Researcher: The target is a halobacterial output domain-containing protein from Halobacteria, possibly just one domain of it.

Target sequence: MSSAPTGHGSSTDLVVELVETLEAAGLDRDEYRLYDYVDVEALEQLLTDSNSDIEVRVTVAGVQIAVTPTGVDVLQDGSASTSE

Starting antibody Fv: VH: EVQLLESGGGLVQPGGSLRLSCAASGFTLSDYSMSWVRQAPGKGLEWVSSIRRYGDRIYYADSVKGRFTISRDNSKNTLYLQMNSLRAEDTAVYYCARINQDEGQPGKPMDVWGQGTTVTVSS VL: QAVLTQPASLSASPGASASLTCTLRSGINVGRSIIYWYQQKPGSPPQYLLRYLTDSNKQQGSGVPSRFSGSKDASANAGILLISGLQSEDEADYYCMIWHSKSTVFGGGTKLTVL

Folding the sequences together gives this model.
Amino acid sequence: MSSAPTGHGSSTDLVVELVETLEAAGLDRDEYRLYDYVDVEALEQLLTDSNSDIEVRVTVAGVQIAVTPTGVDVLQDGSASTSE
Amino acid sequence: EVQLLESGGGLVQPGGSLRLSCAASGFTLSDYSMSWVRQAPGKGLEWVSSIRRYGDRIYYADSVKGRFTISRDNSKNTLYLQMNSLRAEDTAVYYCARINQDEGQPGKPMDVWGQGTTVTVSS
Amino acid sequence: QAVLTQPASLSASPGASASLTCTLRSGINVGRSIIYWYQQKPGSPPQYLLRYLTDSNKQQGSGVPSRFSGSKDASANAGILLISGLQSEDEADYYCMIWHSKSTVFGGGTKLTVL
């Protein structure tokens, strides 16, 4: 999979990136409902309004991901303390 | 005891056809996604095809698309691989494998494998 | 470029550790990929060993000894299977696997020799 960090300027780009990241991490799109875990529109608005290194952390069906203005990634255990 | 048993291998000429079967015991086949994986003599593992437990998605390796068809018969608890237009490079041991996924957990390992059935494509 | 690259062979002494690498192709980020490992002994089918996404998201296969563990080397873009306390029965072929582009992809395998 080629990952382009920049979207096409819509919330559908963020949804695609989220789904593709979760798929690589072992979750098929039919095994969760994304809207049960995150309001993508609100998240996109938050990221668009930020001028800083904001990072939003979401756990989807046991996979911890980090969402920043530059993209979506899987949280590494050594990167920060979790809200756990 | 959970087991998978492949059958239907044999010697076939190029262009021929074979149907492989994989009989499952100790579990209900339709509760799991299933795969065929092959291994040419002296070579590594090559994924061939998978079918999701819901039956809604079927995937094929590019090397077999259009020639091979994965299917299952839940009433017989059996997975099949129909192989048409066989080529010499299809010569391999064919394994069937069960894909297991815990609910709400990532990952789909091939956790149960059969002993394999040998397909030899030679003139 | 192959999707997954493994060295063809590796040797290590009994009691030592072996670190088996599985390097992902440029453009596939190891940090985002769950990596599966399988062991195959001569004349036998593969057996599932473990899967690794992160230290908090991993699974040992049933009956697989704890001396088998997974990790990643982000700078090398590689998954790692670590086998500590090597025993003669660990001599086998080892395969990594990922899901990529609607396909299951295996590495070429590493033959581990315990000398």

Modeller: All the structures and binding effects discussed here are predicted by computation, and none is measured.

Researcher: Numbering sequentially along each chain, with H: and L: for the antibody's heavy and light chains and no prefix for the target, what does L:S33Y in CDR-L1 do?

Modeller: It is predicted to stabilize the complex. The serine only grazes A24, on a target helix, whereas the tyrosine rests against it. A broad ring probably covers the alanine's methyl group better than a small polar side chain can. Although the salt bridge between H:K108 and E31 is lost, this mutant becomes the working design.

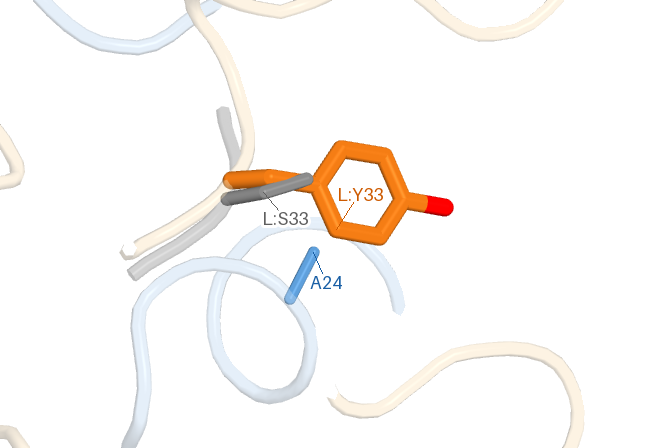
L:S33Y beside A24, with the old side chain in gray, the new one in orange and the target in blue. Dashes in these pictures mark polar contacts in a single prediction; some don't hold up in repeat predictions, and the text doesn't count them.

Researcher: What about L:N29S, in the same loop?

Modeller: That mutation is predicted to be neutral. The asparagine makes only marginal contact with D73, and the serine has no lasting contact, so there seems to be little to lose. A hydrogen bond appears between the L:D55 backbone and D77, but the working design stays as it is.

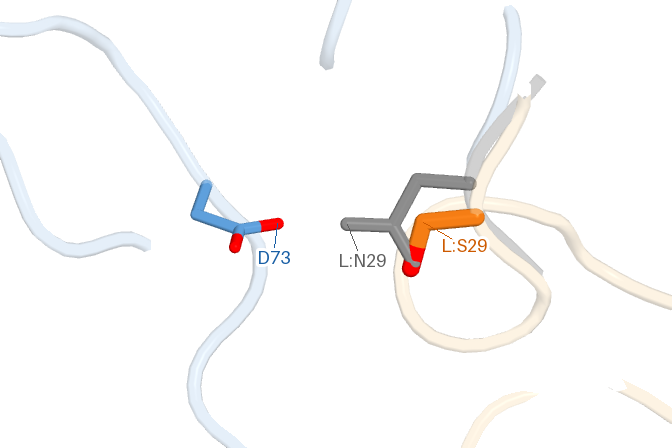
L:N29S, shown with target residue D73.

Researcher: How does L:S56R in CDR-L2 fare?

Modeller: The modelled interaction is about as strong as before. The serine hydrogen-bonds to D77, while the arginine, despite its complementary charge, merely brushes that aspartate. The L:D55 backbone bond to D77 appears here too and may offset the loss. The serine is kept.

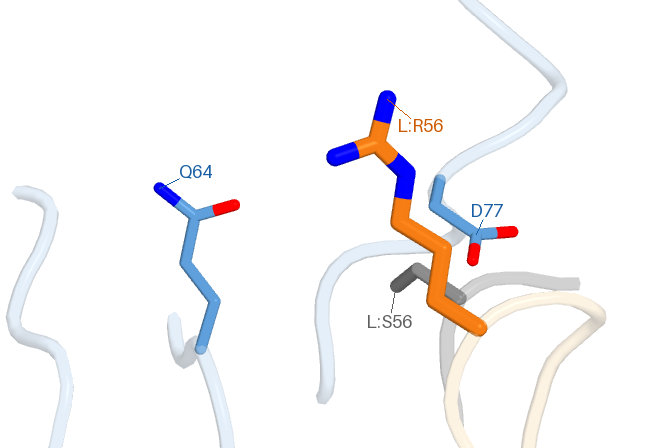
L:S56R with Q64 and D77 of the target.

Researcher: And replacing an arginine in CDR-L1, with L:R32Q?

Modeller: It is expected neither to help nor to hurt. The arginine has a salt bridge to D73 and a main-chain hydrogen bond with A25. Glutamine instead lies against D73 and V74 and hydrogen-bonds to the V74 backbone, and L:D55 again bonds to D77. One way of holding this target strand apparently substitutes for another. The working design retains the arginine.

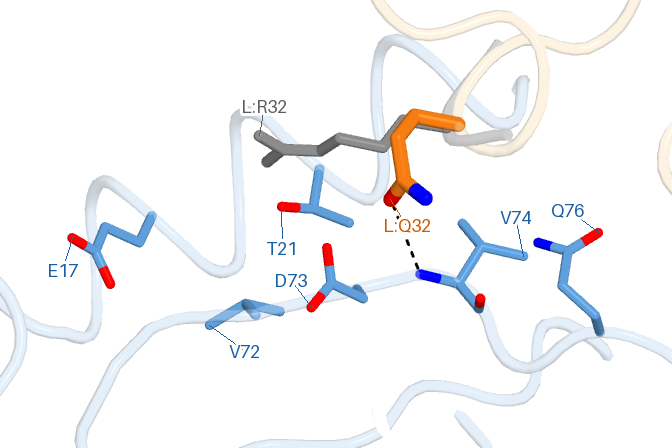
L:R32Q among target residues including T21, V72, D73 and V74.

Researcher: Does removing a hydroxyl with L:Y52F matter?

Modeller: The predicted effect is neutral, and the tyrosine stays. Neither ring at this CDR-L2 position touches the target consistently, so the hydroxyl has no interface bond to give up. The bond from L:D55 to D77 turns up once more, without any evident benefit.

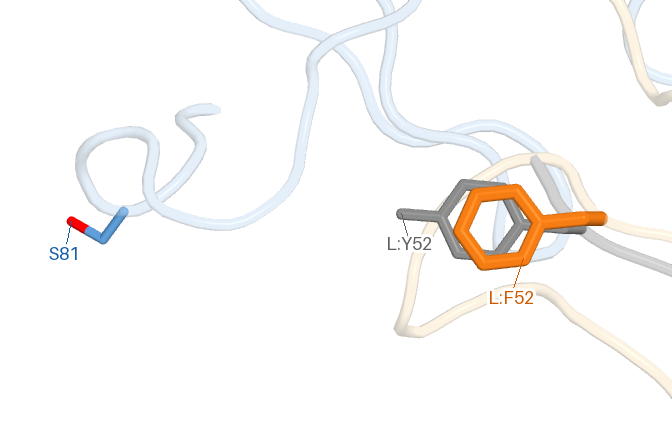
L:Y52F, shown with target residue S81.

Researcher: What happens with L:I34M in CDR-L1?

Modeller: The modelled interaction gets much stronger, and L:M34 joins L:Y33 in the working design. The local contacts do not explain the size of the gain: both residues sit against A25 and share a main-chain hydrogen bond with A24. The differences are in the heavy chain, where H:R52 gains packing and a salt bridge with D28, and H:Y54 meets D30. Perhaps the flexible, unbranched methionine lets the whole Fv settle more closely onto the target.

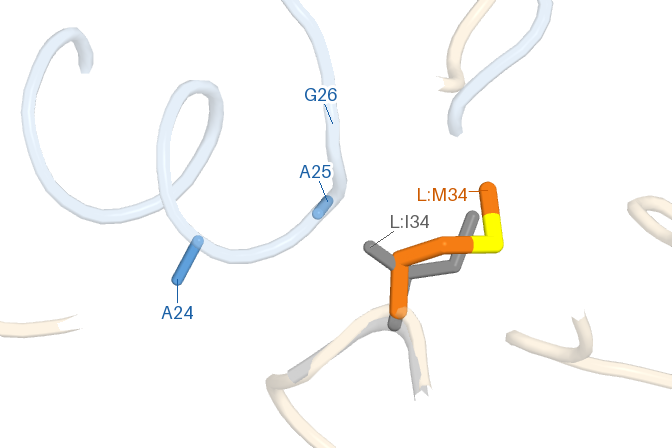
L:I34M beside target residues A24, A25 and G26.

Researcher: What does L:W99L do in CDR-L3?

Modeller: It is predicted to destabilize the complex, so the tryptophan remains. Its large ring lies against E23 on the helix, while leucine gives up that contact and scarcely reaches A24. The packing of H:R52 with D28 and of H:Y54 with D30 also goes, as does the hydrogen bond from H:Q101 to the G26 backbone. Leucine is probably too small to provide the same support.

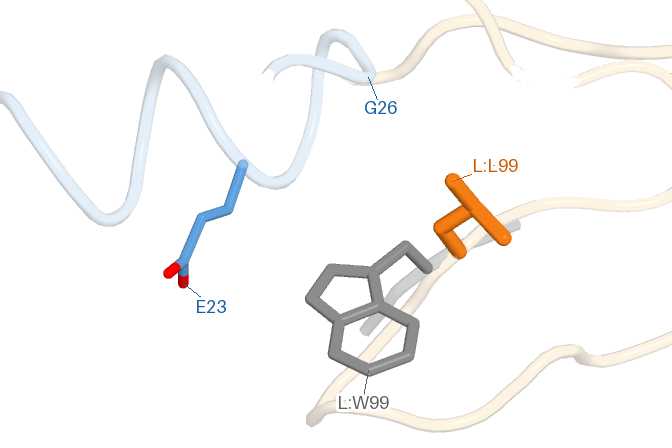
L:W99L with E23 and G26 of the target.

Researcher: In the heavy chain, how does H:R53Y in CDR-H2 compare?

Modeller: Predicted stability is essentially unchanged. The arginine's salt bridge to E31 disappears, and the tyrosine finds no steady partner. H:Q101 also lets go of G26 and E31, but H:K108 takes up both, moving its salt bridge from D28 to E31. Neighbouring side chains seem able to cover for one another on this acidic loop. The mutation is not carried forward.

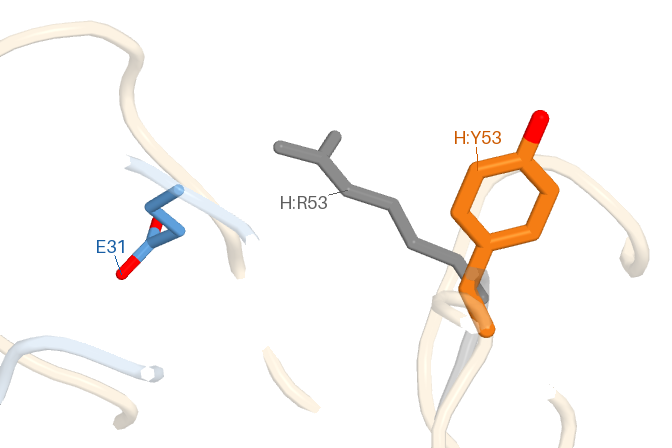
H:R53Y, shown with target residue E31.

Researcher: And H:P106F in CDR-H3?

Modeller: That is predicted to be strongly deleterious. Proline nestles against the hydrophobic L27 and V63. Phenylalanine keeps those contacts and adds G62, but H:R52 loses its packing with D28, H:R53 its salt bridge to E31, and H:Q101 its bond to G26. A new bridge from H:K108 to E31 does not make up for this. The compact, rigid proline may shape the loop in a way a bulky aromatic cannot, and it stays.

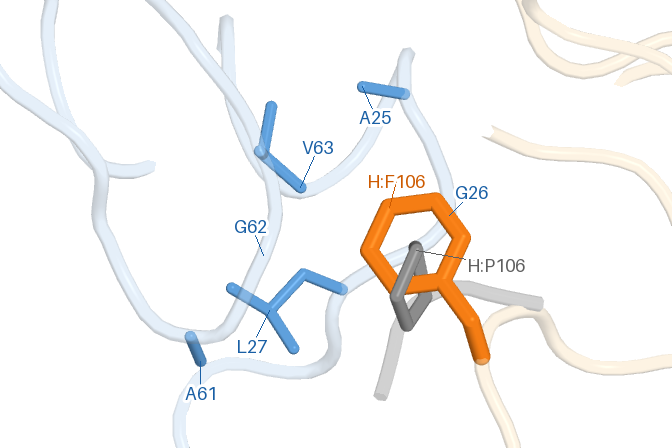
H:P106F among target residues including L27, G62 and V63.

Researcher: What comes of L:L53Y in CDR-L2?

Modeller: The modelled interaction becomes much weaker. Leucine fits against the nonpolar A25 and V74, whereas tyrosine contacts D73 and V74, and the antibody shifts on the target. H:R52 moves from D28 to E31, and H:R53 loses its salt bridge. New contacts form from H:R57 to D30 and from H:P106 to A25, yet the larger ring seems to cost the overall fit. The working design keeps leucine.

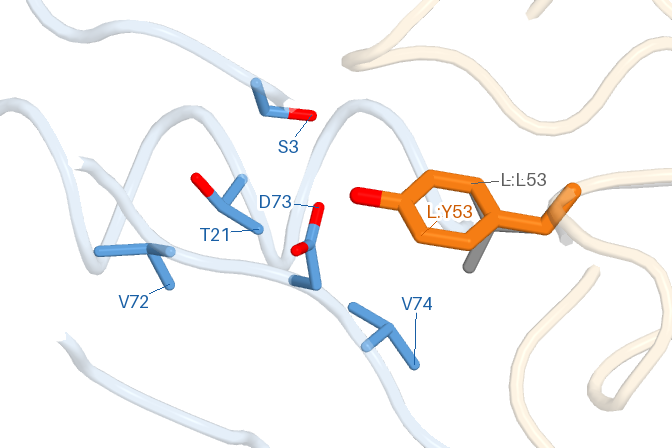
L:L53Y with target residues including D73 and V74, the old binder superimposed on the new pose.

Researcher: What if a CDR-H3 side chain is shortened, with H:Q101N?

Modeller: No appreciable change in stability is expected, so the glutamine stays. It reaches the G26 backbone and lies against E31, while asparagine holds neither. H:K108 again takes over both, and H:R57 replaces it in pairing with D28. These gains appear to balance the losses, which include the H:R53 bridge to E31 and the L:R32 hydrogen bond to the V72 backbone.

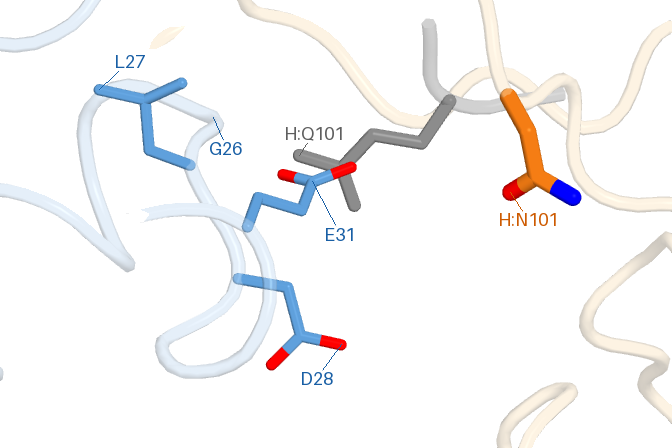
H:Q101N with target residues G26, L27, D28 and E31.

Researcher: Back in CDR-L1, how does L:M34L fare?

Modeller: It is expected to hurt. Leucine preserves the main-chain bond with A24 and the contact with A25, so again the difference shows elsewhere. H:P106 gains contact with G26, but the H:R52 packing with D28, the H:R53 bridge to E31 and the H:Q101 bond to G26 are lost. Both isoleucine and leucine trail methionine, which suggests that an unbranched shape matters beyond hydrophobicity. Methionine is retained.

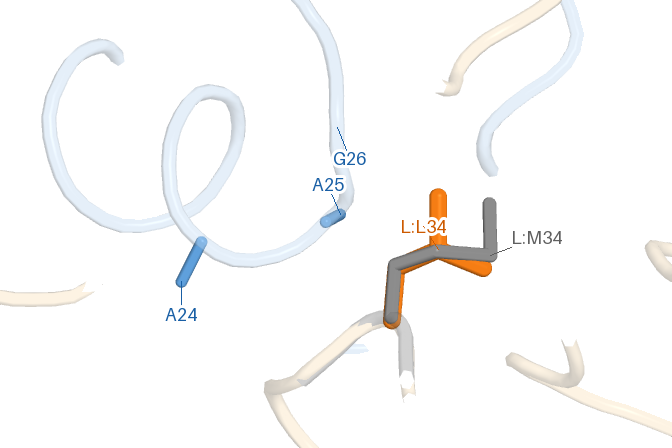
L:M34L beside target residues A24, A25 and G26.

Researcher: What does reversing a charge in CDR-H2 do, with H:R52E?

Modeller: It is predicted to be neutral and is not adopted. The arginine leans on D28 and forms a salt bridge with it, while glutamate puts a negative charge near both D28 and D30. Those contacts look unfavourable and do not explain the outcome. Charge at this position may simply count for little.

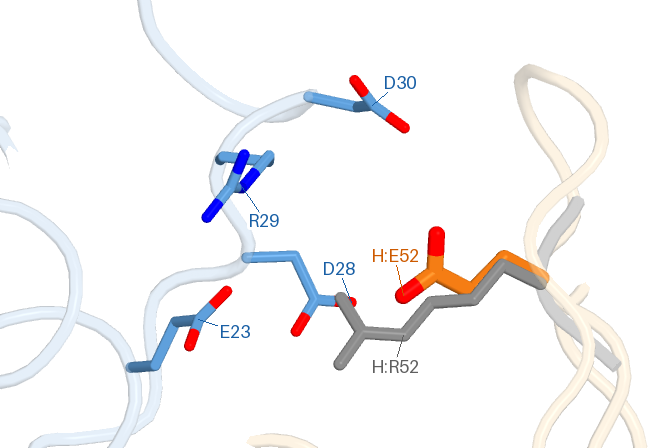
H:R52E with target residues E23, D28, R29 and D30.

Researcher: How about H:G104Y in CDR-H3?

Modeller: This mutation is predicted to be deleterious, and the glycine stays. Glycine lightly touches A61, whereas tyrosine makes no persistent contact with the target. The salt bridges from H:R57 to D30 and from H:K108 to D28 also disappear. Glycine may permit a loop conformation that is harder to adopt with a large side chain.

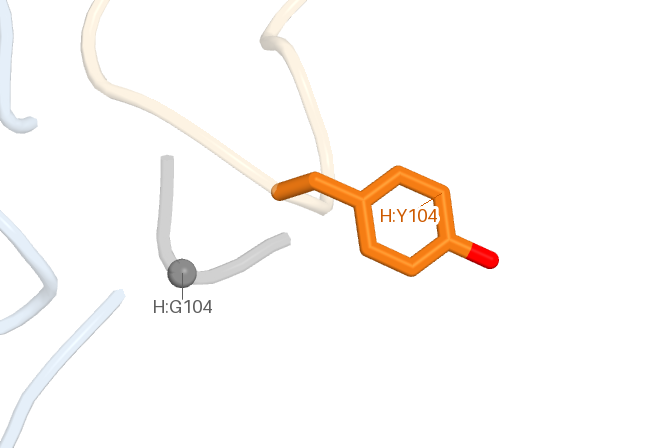
H:G104Y, with the old binder superimposed on the new pose and no target residue near enough to draw.

Researcher: And L:L53R, in CDR-L2?

Modeller: It is predicted to destabilize the complex greatly. The mutant cannot be placed reliably on the target, so its contacts are uncertain. A long, charged side chain plausibly suits the nonpolar surface of A25 and V74 poorly. Taken with the tyrosine mutant, this points to a preference for a medium-sized aliphatic residue, and leucine remains.

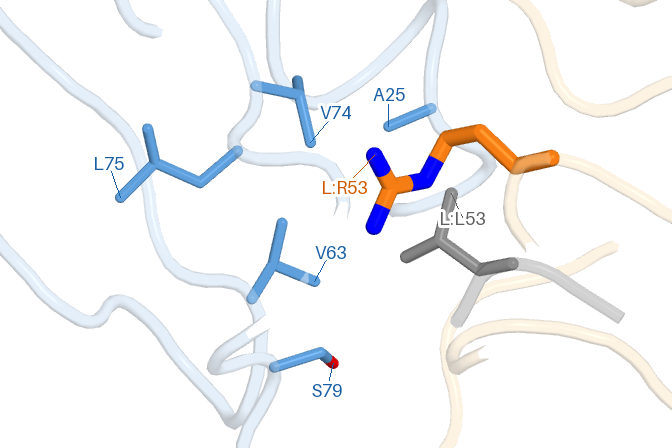
L:L53R with target residues including A25, V63 and V74.

Researcher: What does H:R52F do in CDR-H2?

Modeller: It is predicted to be beneficial and enters the working design. Phenylalanine still rests against D28, and although the arginine's salt bridge goes, H:R57 now pairs with that aspartate. H:P106 also gains contact with G26. Since arginine and glutamate fare about equally here, the position seems to reward aromatic packing more than either charge, with a neighbour supplying the salt bridge.

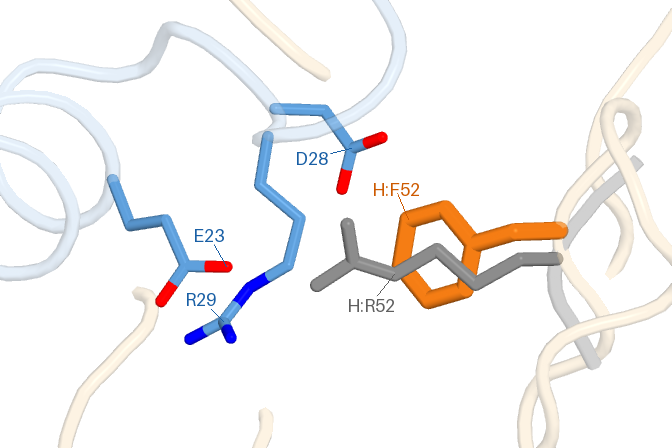
H:R52F with target residues E23, D28 and R29.

Researcher: Which design ranks highest overall?

Modeller: The one carrying L:S33Y, L:I34M and H:R52F. Its modelled interaction is much stronger than that of the starting Fv, and its interface is predicted with confidence.

Final sequence: VH: EVQLLESGGGLVQPGGSLRLSCAASGFTLSDYSMSWVRQAPGKGLEWVSSIFRYGDRIYYADSVKGRFTISRDNSKNTLYLQMNSLRAEDTAVYYCARINQDEGQPGKPMDVWGQGTTVTVSS VL: QAVLTQPASLSASPGASASLTCTLRSGINVGRYMIYWYQQKPGSPPQYLLRYLTDSNKQQGSGVPSRFSGSKDASANAGILLISGLQSEDEADYYCMIWHSKSTVFGGGTKLTVL

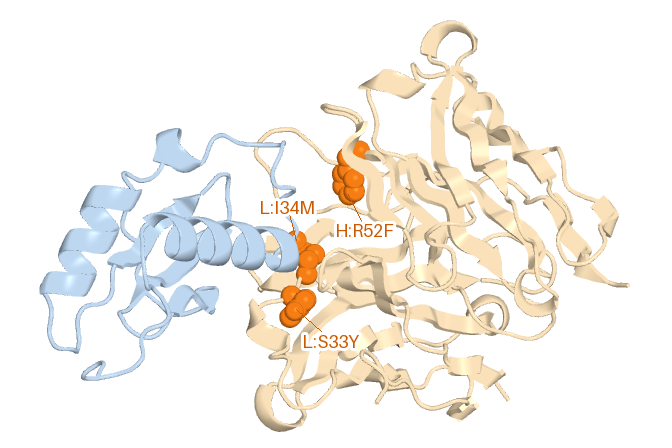
The whole final complex, with the target in pale blue, the binder in pale orange and the side chains changed by L:S33Y, L:I34M and H:R52F as orange spheres.

Researcher: So what does this target want from a binder?

Modeller: The predictions favour well-fitted hydrophobic and aromatic side chains around the helix end from E23 to A25. That means tryptophan at L:99 against E23, tyrosine at L:33 over A24, unbranched methionine at L:34 against A25, and leucine at L:53 spanning A25 and V74. Main-chain hydrogen bonds from L:R32, L:M34 and H:G107 hold the stretch from A24 to G26, while the compact H:P106 meets G26 and V63.

Along the acidic loop from D28 to E31, they favour phenylalanine at H:52, with H:Y54 lying alongside the loop and H:R53 and H:R57 providing positive charge. Individual salt bridges and side-chain hydrogen bonds often appear replaceable, both there and around D73 and D77.

Shape appears less forgiving. Above all, the predictions argue against a bulky aromatic or a long charged residue at L:53, and against phenylalanine at H:106. They also disfavour branched side chains at L:34, shrinking L:W99 to leucine, and putting a large ring in place of H:G104.